The target is a UPF0033 domain-containing protein from the Terrabacteria group.

Target sequence: MVVELDLRGSICPGPTVETLAVLKALPPGGRLTVITDYPPARQTIPRLVEQRRCSWRITEDDGKTFHMEIVKGG

Starting binder sequence: NNLFAQGGRVRINMATFFAYQPNAMDALLDALREAIEEGSLFTLRAARRILRRMLRTAPLTPRQAATARRLIRRAEERIAEKERAMQ

The two are predicted to dock like this:
């Protein structure tokens, strides 16, 4: 299961909490890609997902918009 | 009816998430509860702002509204505690 969550335009701290909400609804082993243009999310989302035994990586980044892939641990 | 039950790849935004995921509002409230427990002053103020907006504009059940109000009180308590500690 792969979900792409488009959060462009969402600002402080919406992307972080919104990412967590979707991640909580995702089945175990699911993948979530967050698409956002909110610069602080580069730091806040990784801190959040690491606390929850998820892995993460940035897969696309054009300097304004980036994609972050999160894999939900089981 | 469940976005995630079909497997495969899907692209959504928050509006789609709330429209088609039956537990979406409860998931958001639980995420806010965790953010309030995390406890940074920035995060607490942001969570309070989101919860206040939800009470104004979101289609909450009475139980969900009660949860949101409780979380606002908890956030306000923690904000006051942290502001006092900075003095």
């Amino acid at each position: 299961m792969v979900v792409e969550l488009d959060l462009r335009g969402s600002i402080c701290p919406g992307p972080t909490v919104e990412t967590l909400a979707v991640l909580k609804a995702l089945p175990p082993g699911g993948r979530l890609t967050v698409i956002t243009d909110y610069p602080p999310a580069r730091q806040t989302i990784p801190r959040l997902v690491e606390q929850r035994r998820c892995s993460w990586r940035i897969t696309e980044d054009d300097g304004k918009t980036f994609h972050m892939e999160i894999v939900k641990g089981g | 009816n469940n976005l995630f039950a079909q497997g495969g790849r899907v692209r959504i935004n928050m509006a789609t998430f709330f429209a088609y995921q039956p537990n979406a509002m409860d998931a958001l409230l639980d995420a806010l509860r965790e953010a309030i427990e995390e406890g940074s002053l920035f995060t607490l103020r942001a969570a309070r702002r989101i919860l206040r907006r939800m009470l104004r504009t979101a289609p909450l059940t009475p139980r969900q509204a009660a949860t949101a109000r409780r979380l606002i009180r908890r956030a306000e308590e923690r904000i006051a505690e942290k502001e006092r500690a900075m003095q």

Every structure and binding effect described here is computed, and none is measured.

What is your call on the binder swaps Phe17Val and Ala27Val together: keep, cut, or indifferent?

Prediction: Cut; modelled binding is far worse than in the starting design. Binder Phe17, in helix 1, lies against target Ala21, Val22 and Ala25, and binder Ala27, in helix 2, meets target Ala21. The mutant cannot be placed reliably on the target. Valine may be too short to replace the ring, and it suits helices poorly, but neither swap can be blamed alone.

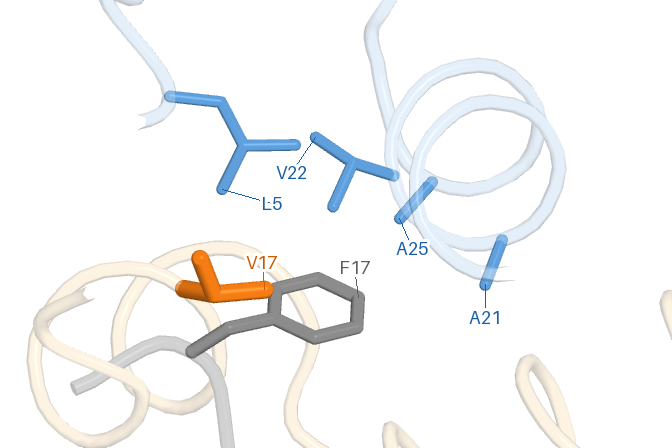
Phe17Val laid onto the earlier pose, with the old side chain gray, the new one orange, and target Leu5, Ala21, Val22 and Ala25 blue. The close-ups each come from a single predicted structure, whose polar contacts are dashed; the text counts only contacts that most of the models share.

Would Leu28Phe likely compromise the binder's hold on the target?

Prediction: Unlikely; the hold is expected to tighten. In helix 2, binder Leu28 touches target Ala21, while phenylalanine also reaches target Val17, as binder Ala31 now does. The broader ring probably buries more of this nonpolar helix face. This mutant becomes the best design so far.

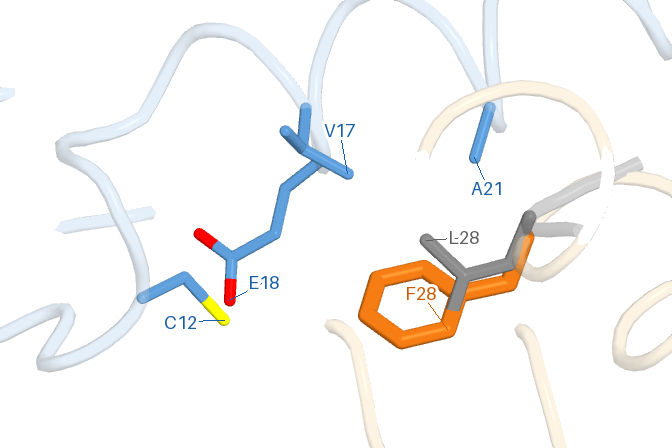
Leu28Phe with target Cys12, Val17, Glu18 and Ala21.

Which better describes the Leu3Arg mutant: a stronger binder than the best design so far, or a weaker one?

Prediction: A weaker one, as modelled, so the swap is dropped. Binder loop residue Leu3 only grazes target Met1, and arginine finds no lasting partner. Binder Arg9 gains packing against target Glu4, but binder Phe4 loses target Pro27 and binder Val10 loses target Val3. The cost may therefore be indirect, through unsettled packing nearby.

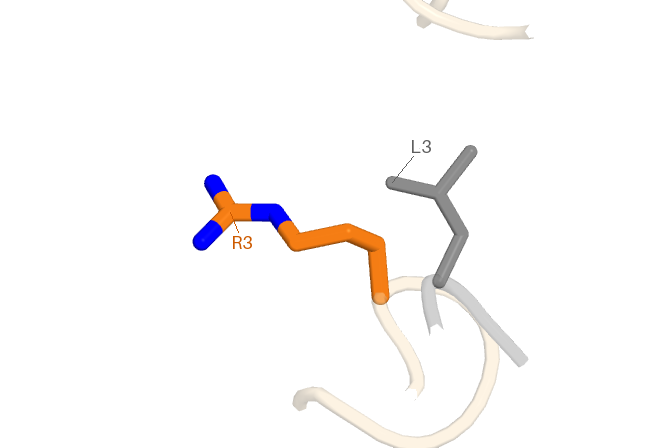
Leu3Arg, with no target residue close enough to draw.

Does Phe28Tyr make this binder a better binder?

Prediction: No, computed binding is about the same, and Phe28 stays. Either ring covers target Val17 and Ala21, and elsewhere binder Arg9 adds packing against target Glu4. The aromatic ring seems to do the work, with the hydroxyl merely tolerated.

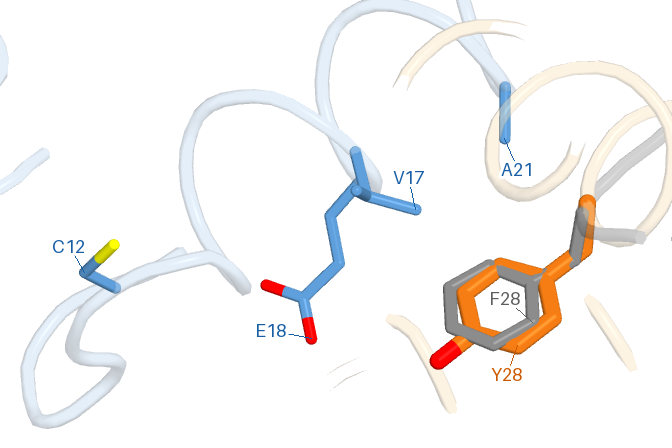
Phe28Tyr with target Cys12, Val17, Glu18 and Ala21.

Could Glu34Leu give the binder a tighter hold on the target?

Prediction: No, a looser hold is expected, so Glu34 stays. This glutamate in binder helix 2 rests against target Leu20 and forms salt bridges with target Lys24 and Arg52. Leucine preserves the Leu20 contact but cannot pair with either positive charge, which probably explains the loss.

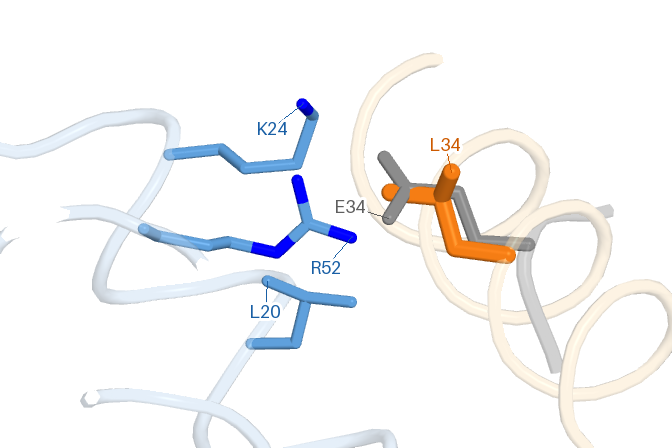
Glu34Leu with target Leu20, Lys24 and Arg52.

Keep, cut, or indifferent: how do you judge Phe28Ile in the binder?

Prediction: Cut; modelled binding worsens sharply. Isoleucine retains target Ala21 but gives up target Val17. Binder Val10, Met14 and Gln21 also lose their packing against target Val3, Leu5 and Ala25, respectively. Being hydrophobic is apparently not enough here: isoleucine branches close to the backbone and lacks the reach of either ring, which may shift how the binder sits.

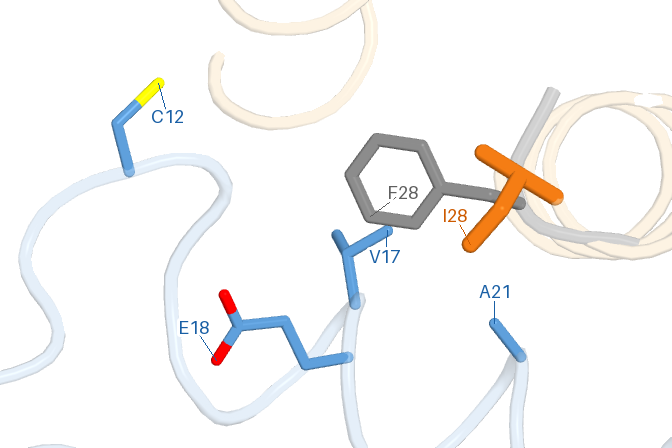
Phe28Ile with target Cys12, Val17, Glu18 and Ala21.

Is Ala35Leu likely to compromise the binder's grip?

Prediction: Unlikely; the computed grip tightens. Ala35, in binder helix 2, only brushes target Val17, whereas leucine settles against target Val17 and Leu20, plausibly filling spare room on a nonpolar surface. Binder Glu38 also gains a salt bridge to target Arg52, although binder Phe4, Met14 and Ala31 lose touch with target Pro27, Val22 and Val17, respectively. Leu35 joins Phe28 in the best design so far.

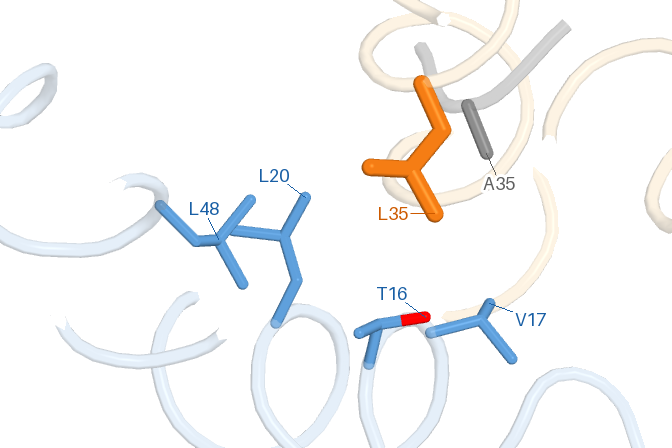
Ala35Leu with target Thr16, Val17, Leu20 and Leu48.

Is the Ala31Gly mutant a stronger binder than the best design so far, or a weaker one?

Prediction: A far weaker one in the model, so Ala31 stays. This alanine in binder helix 2 nestles against target Leu20 and Ala21, while glycine only skims target Leu20 and Lys24. New packing of binder Phe4 with target Pro27, and binder Arg9 with target Glu4, does not compensate. Removing the methyl group probably leaves a gap and makes the helix less stable.

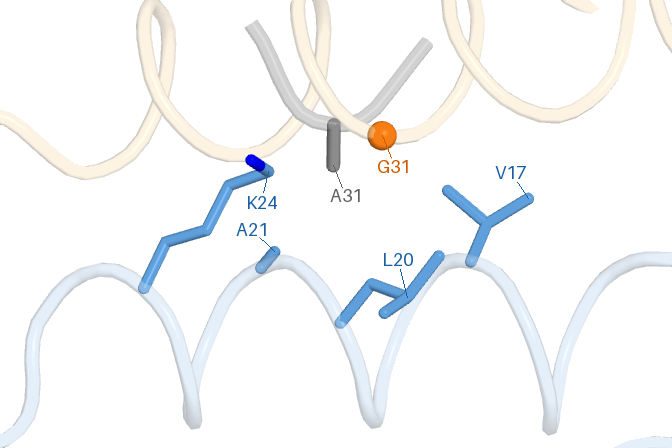
Ala31Gly with target Val17, Leu20, Ala21 and Lys24.

Does Ala27Tyr make for a better binder?

Prediction: Yes, it is expected to bind better. Ala27, in binder helix 2, makes only glancing contact with target Ala21 and Lys24 in the best design so far. Tyrosine lies against target Lys24 and Ala25, its ring presumably covering surface that a methyl group cannot reach. Tyr27 is carried forward.

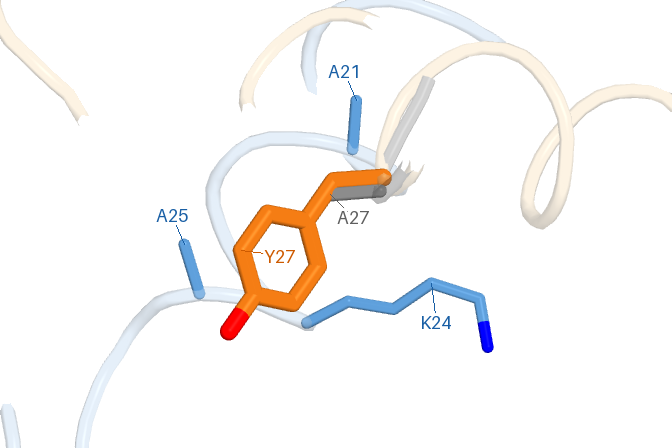
Ala27Tyr with target Ala21, Lys24 and Ala25.

Could Ala47Met and Ile50Leu together tighten the binder's hold?

Prediction: Yes, the modelled hold is tighter, and both swaps are carried forward. In binder helix 3, Ala47 has no consistent partner, but methionine reaches target Pro13, which binder position 50 touches as either isoleucine or leucine. Binder Met14, Tyr27 and Leu35 also pick up target Val22, Ala21 and Thr16, respectively. Fuller nonpolar cover of the proline ring may help, though the swaps' contributions cannot be separated.

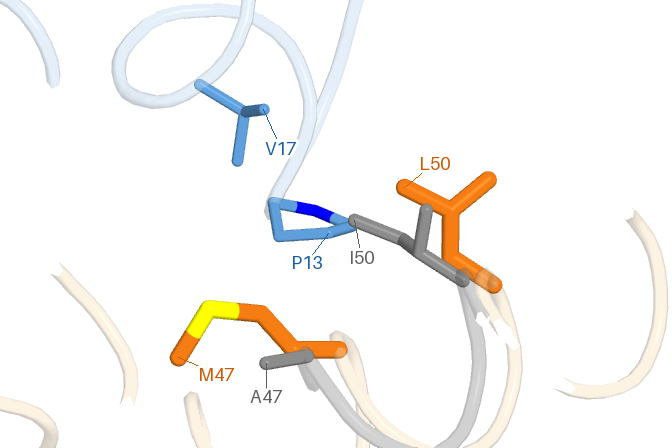
Ala47Met and Ile50Leu with target Pro13 and Val17.

What is your call on Phe28Tyr in this updated binder: keep, cut, or indifferent?

Prediction: Indifferent; computed binding is essentially flat, and Phe28 remains. Both rings again meet target Val17 and Ala21. Even with larger residues at binder positions 27 and 35, the hydroxyl appears to offer nothing extra.

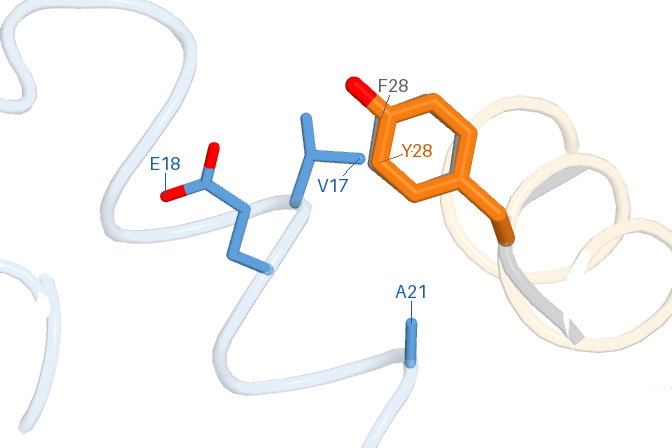
Phe28Tyr with target Val17, Glu18 and Ala21.

Would Arg9Phe likely compromise the binder's hold?

Prediction: Unlikely; the hold is expected to stay about the same, and Arg9 is retained. On the binder's strand, arginine touches target Val2 and forms a salt bridge with target Glu4. Phenylalanine lies against both, while binder Phe4 gains target Val22 and binder Val10 gains target Met1. The added packing may offset the lost charge pair.

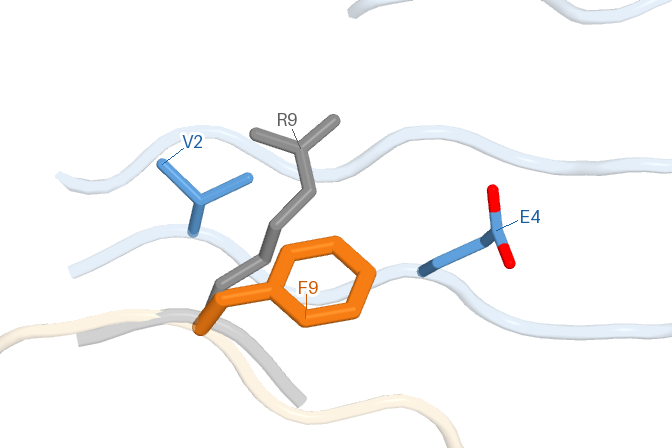
Arg9Phe with target Val2 and Glu4.

Which describes the mutant with Gly8Arg and Met14Tyr: a stronger binder than the best design so far, or a weaker one?

Prediction: A weaker one, as computed, so neither swap is kept. Binder loop residue Gly8 makes a backbone hydrogen bond with target Val2, while arginine holds no stable contact. In helix 1, binder Met14 fits among target Leu5, Leu7, Glu18 and Val22, of which tyrosine retains only Leu5 and Val22. Binder Val10 also loses target Val3. The loop may need glycine's flexibility, the rigid ring may fit poorly, or both.

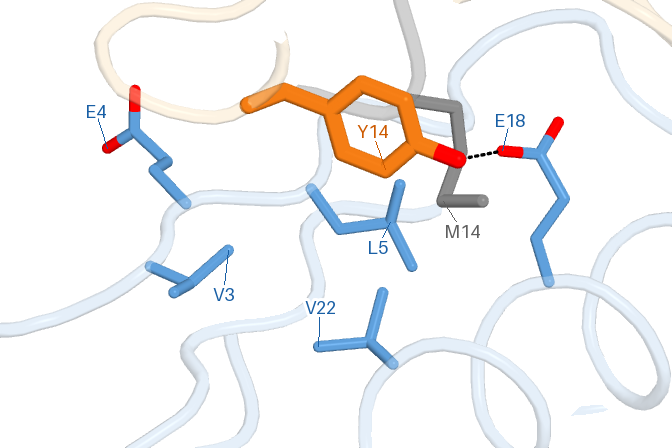
Met14Tyr, with the old binder laid onto the new pose, beside target Val3, Glu4, Leu5, Glu18 and Val22.

Do Phe28Tyr and Asp30Glu together make this a better binder?

Prediction: No, modelled binding is much the same, and neither is adopted. Tyrosine preserves the ring's contacts with target Val17 and Ala21. Also in binder helix 2, Glu30 still touches target Lys24 but lacks the salt bridge that Asp30 makes. Meanwhile, binder Arg33 no longer sits near that lysine's like charge, so the electrostatic changes may roughly cancel.

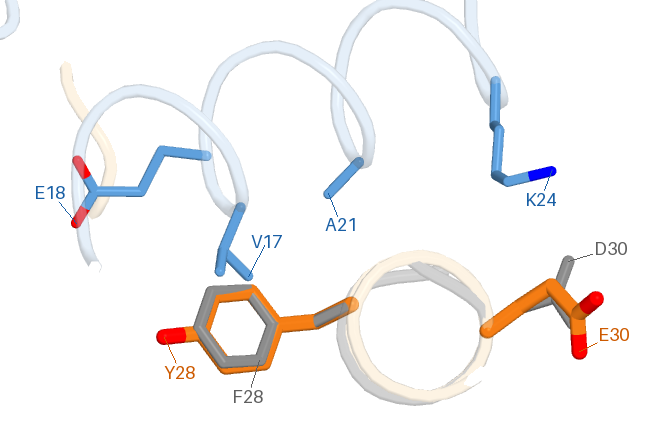
Phe28Tyr and Asp30Glu with target Val17, Glu18, Ala21 and Lys24.

Could Val10Thr with Met14Leu give the binder a tighter hold?

Prediction: No, the computed hold is looser, and both are dropped. Val10, on the binder's strand, makes backbone hydrogen bonds with target Val2 and Glu4 and leans on target Val3; threonine maintains none of this. At binder position 14, leucine keeps target Glu18 but loses Leu5, Leu7 and Val22. A polar group may disturb the strand pairing, and leucine may lack methionine's reach, but their shares of the loss are unknown.

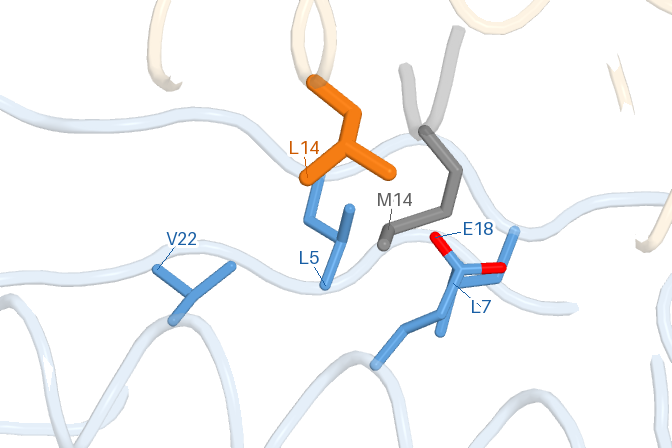
Met14Leu with target Leu5, Leu7, Glu18 and Val22.

Keep, cut, or indifferent: where does the binder swap Val10Leu fall?

Prediction: Indifferent; expected binding is about level, so Val10 stays. Leucine preserves the backbone hydrogen bonds to target Val2 and Glu4, while its side chain trades target Val3 for Met1. Another nonpolar residue seems acceptable when the strands remain paired.

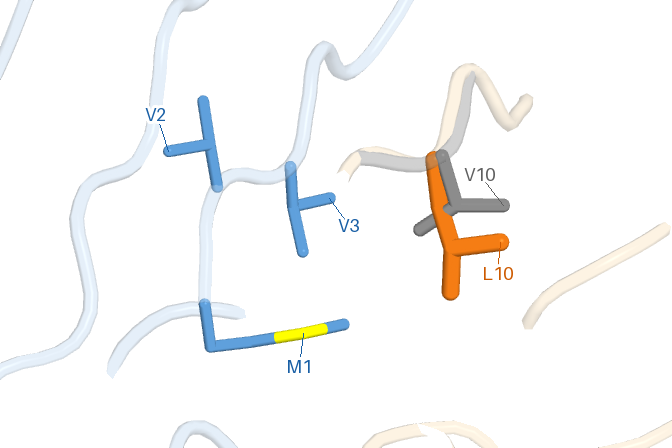
Val10Leu with target Met1, Val2 and Val3.

The best design overall carries Ala27Tyr, Leu28Phe, Ala35Leu, Ala47Met and Ile50Leu. It is predicted to bind far better than the starting design, and its interface is modelled with confidence.

Final binder sequence: NNLFAQGGRVRINMATFFAYQPNAMDYFLDALRELIEEGSLFTLRAMRRLLRRMLRTAPLTPRQAATARRLIRRAEERIAEKERAMQ

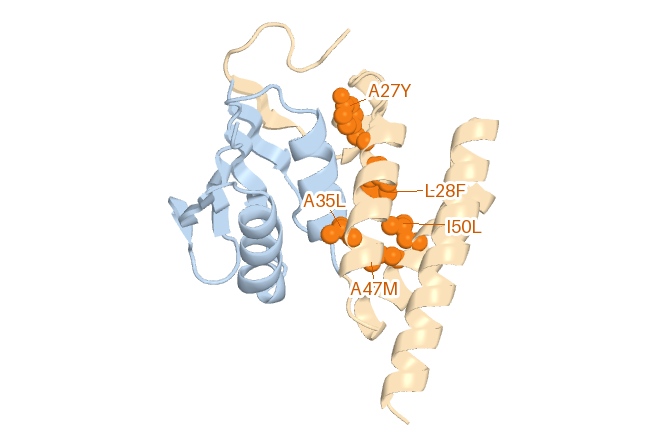
The whole final complex, with the target pale blue, the binder pale orange, and side chains that differ from the start as orange spheres.

Against this target, the predictions favor a binder that pairs with its first strand and covers the neighboring helix. Binder Gly8, Val10 and Ile12 supply backbone hydrogen bonds along target Val2, Glu4 and Asp6. Binder position 10 accepts valine or leucine, and position 9 arginine or phenylalanine. Binder Phe4, Met14 and Phe17 provide nonpolar packing nearby, though none is tested alone.

Along the target helix, the predictions favor aromatic rings at binder positions 27 and 28, alanine over glycine at 31, and leucine at 35, together covering target Val17, Leu20, Ala21 and Ala25. At the edge of this patch, glutamate at binder position 34 pairs with target Lys24 and Arg52. Binder Met47 and Leu50 are favored as a pair against target Pro13.

The clearest things to avoid in the binder are isoleucine at 28, glycine at 31, and valines at 17 and 27 together. The predictions also disfavor leucine in place of the charge at 34, arginine at 3, and paired swaps that cost both strand hydrogen bonds and the reach of Met14.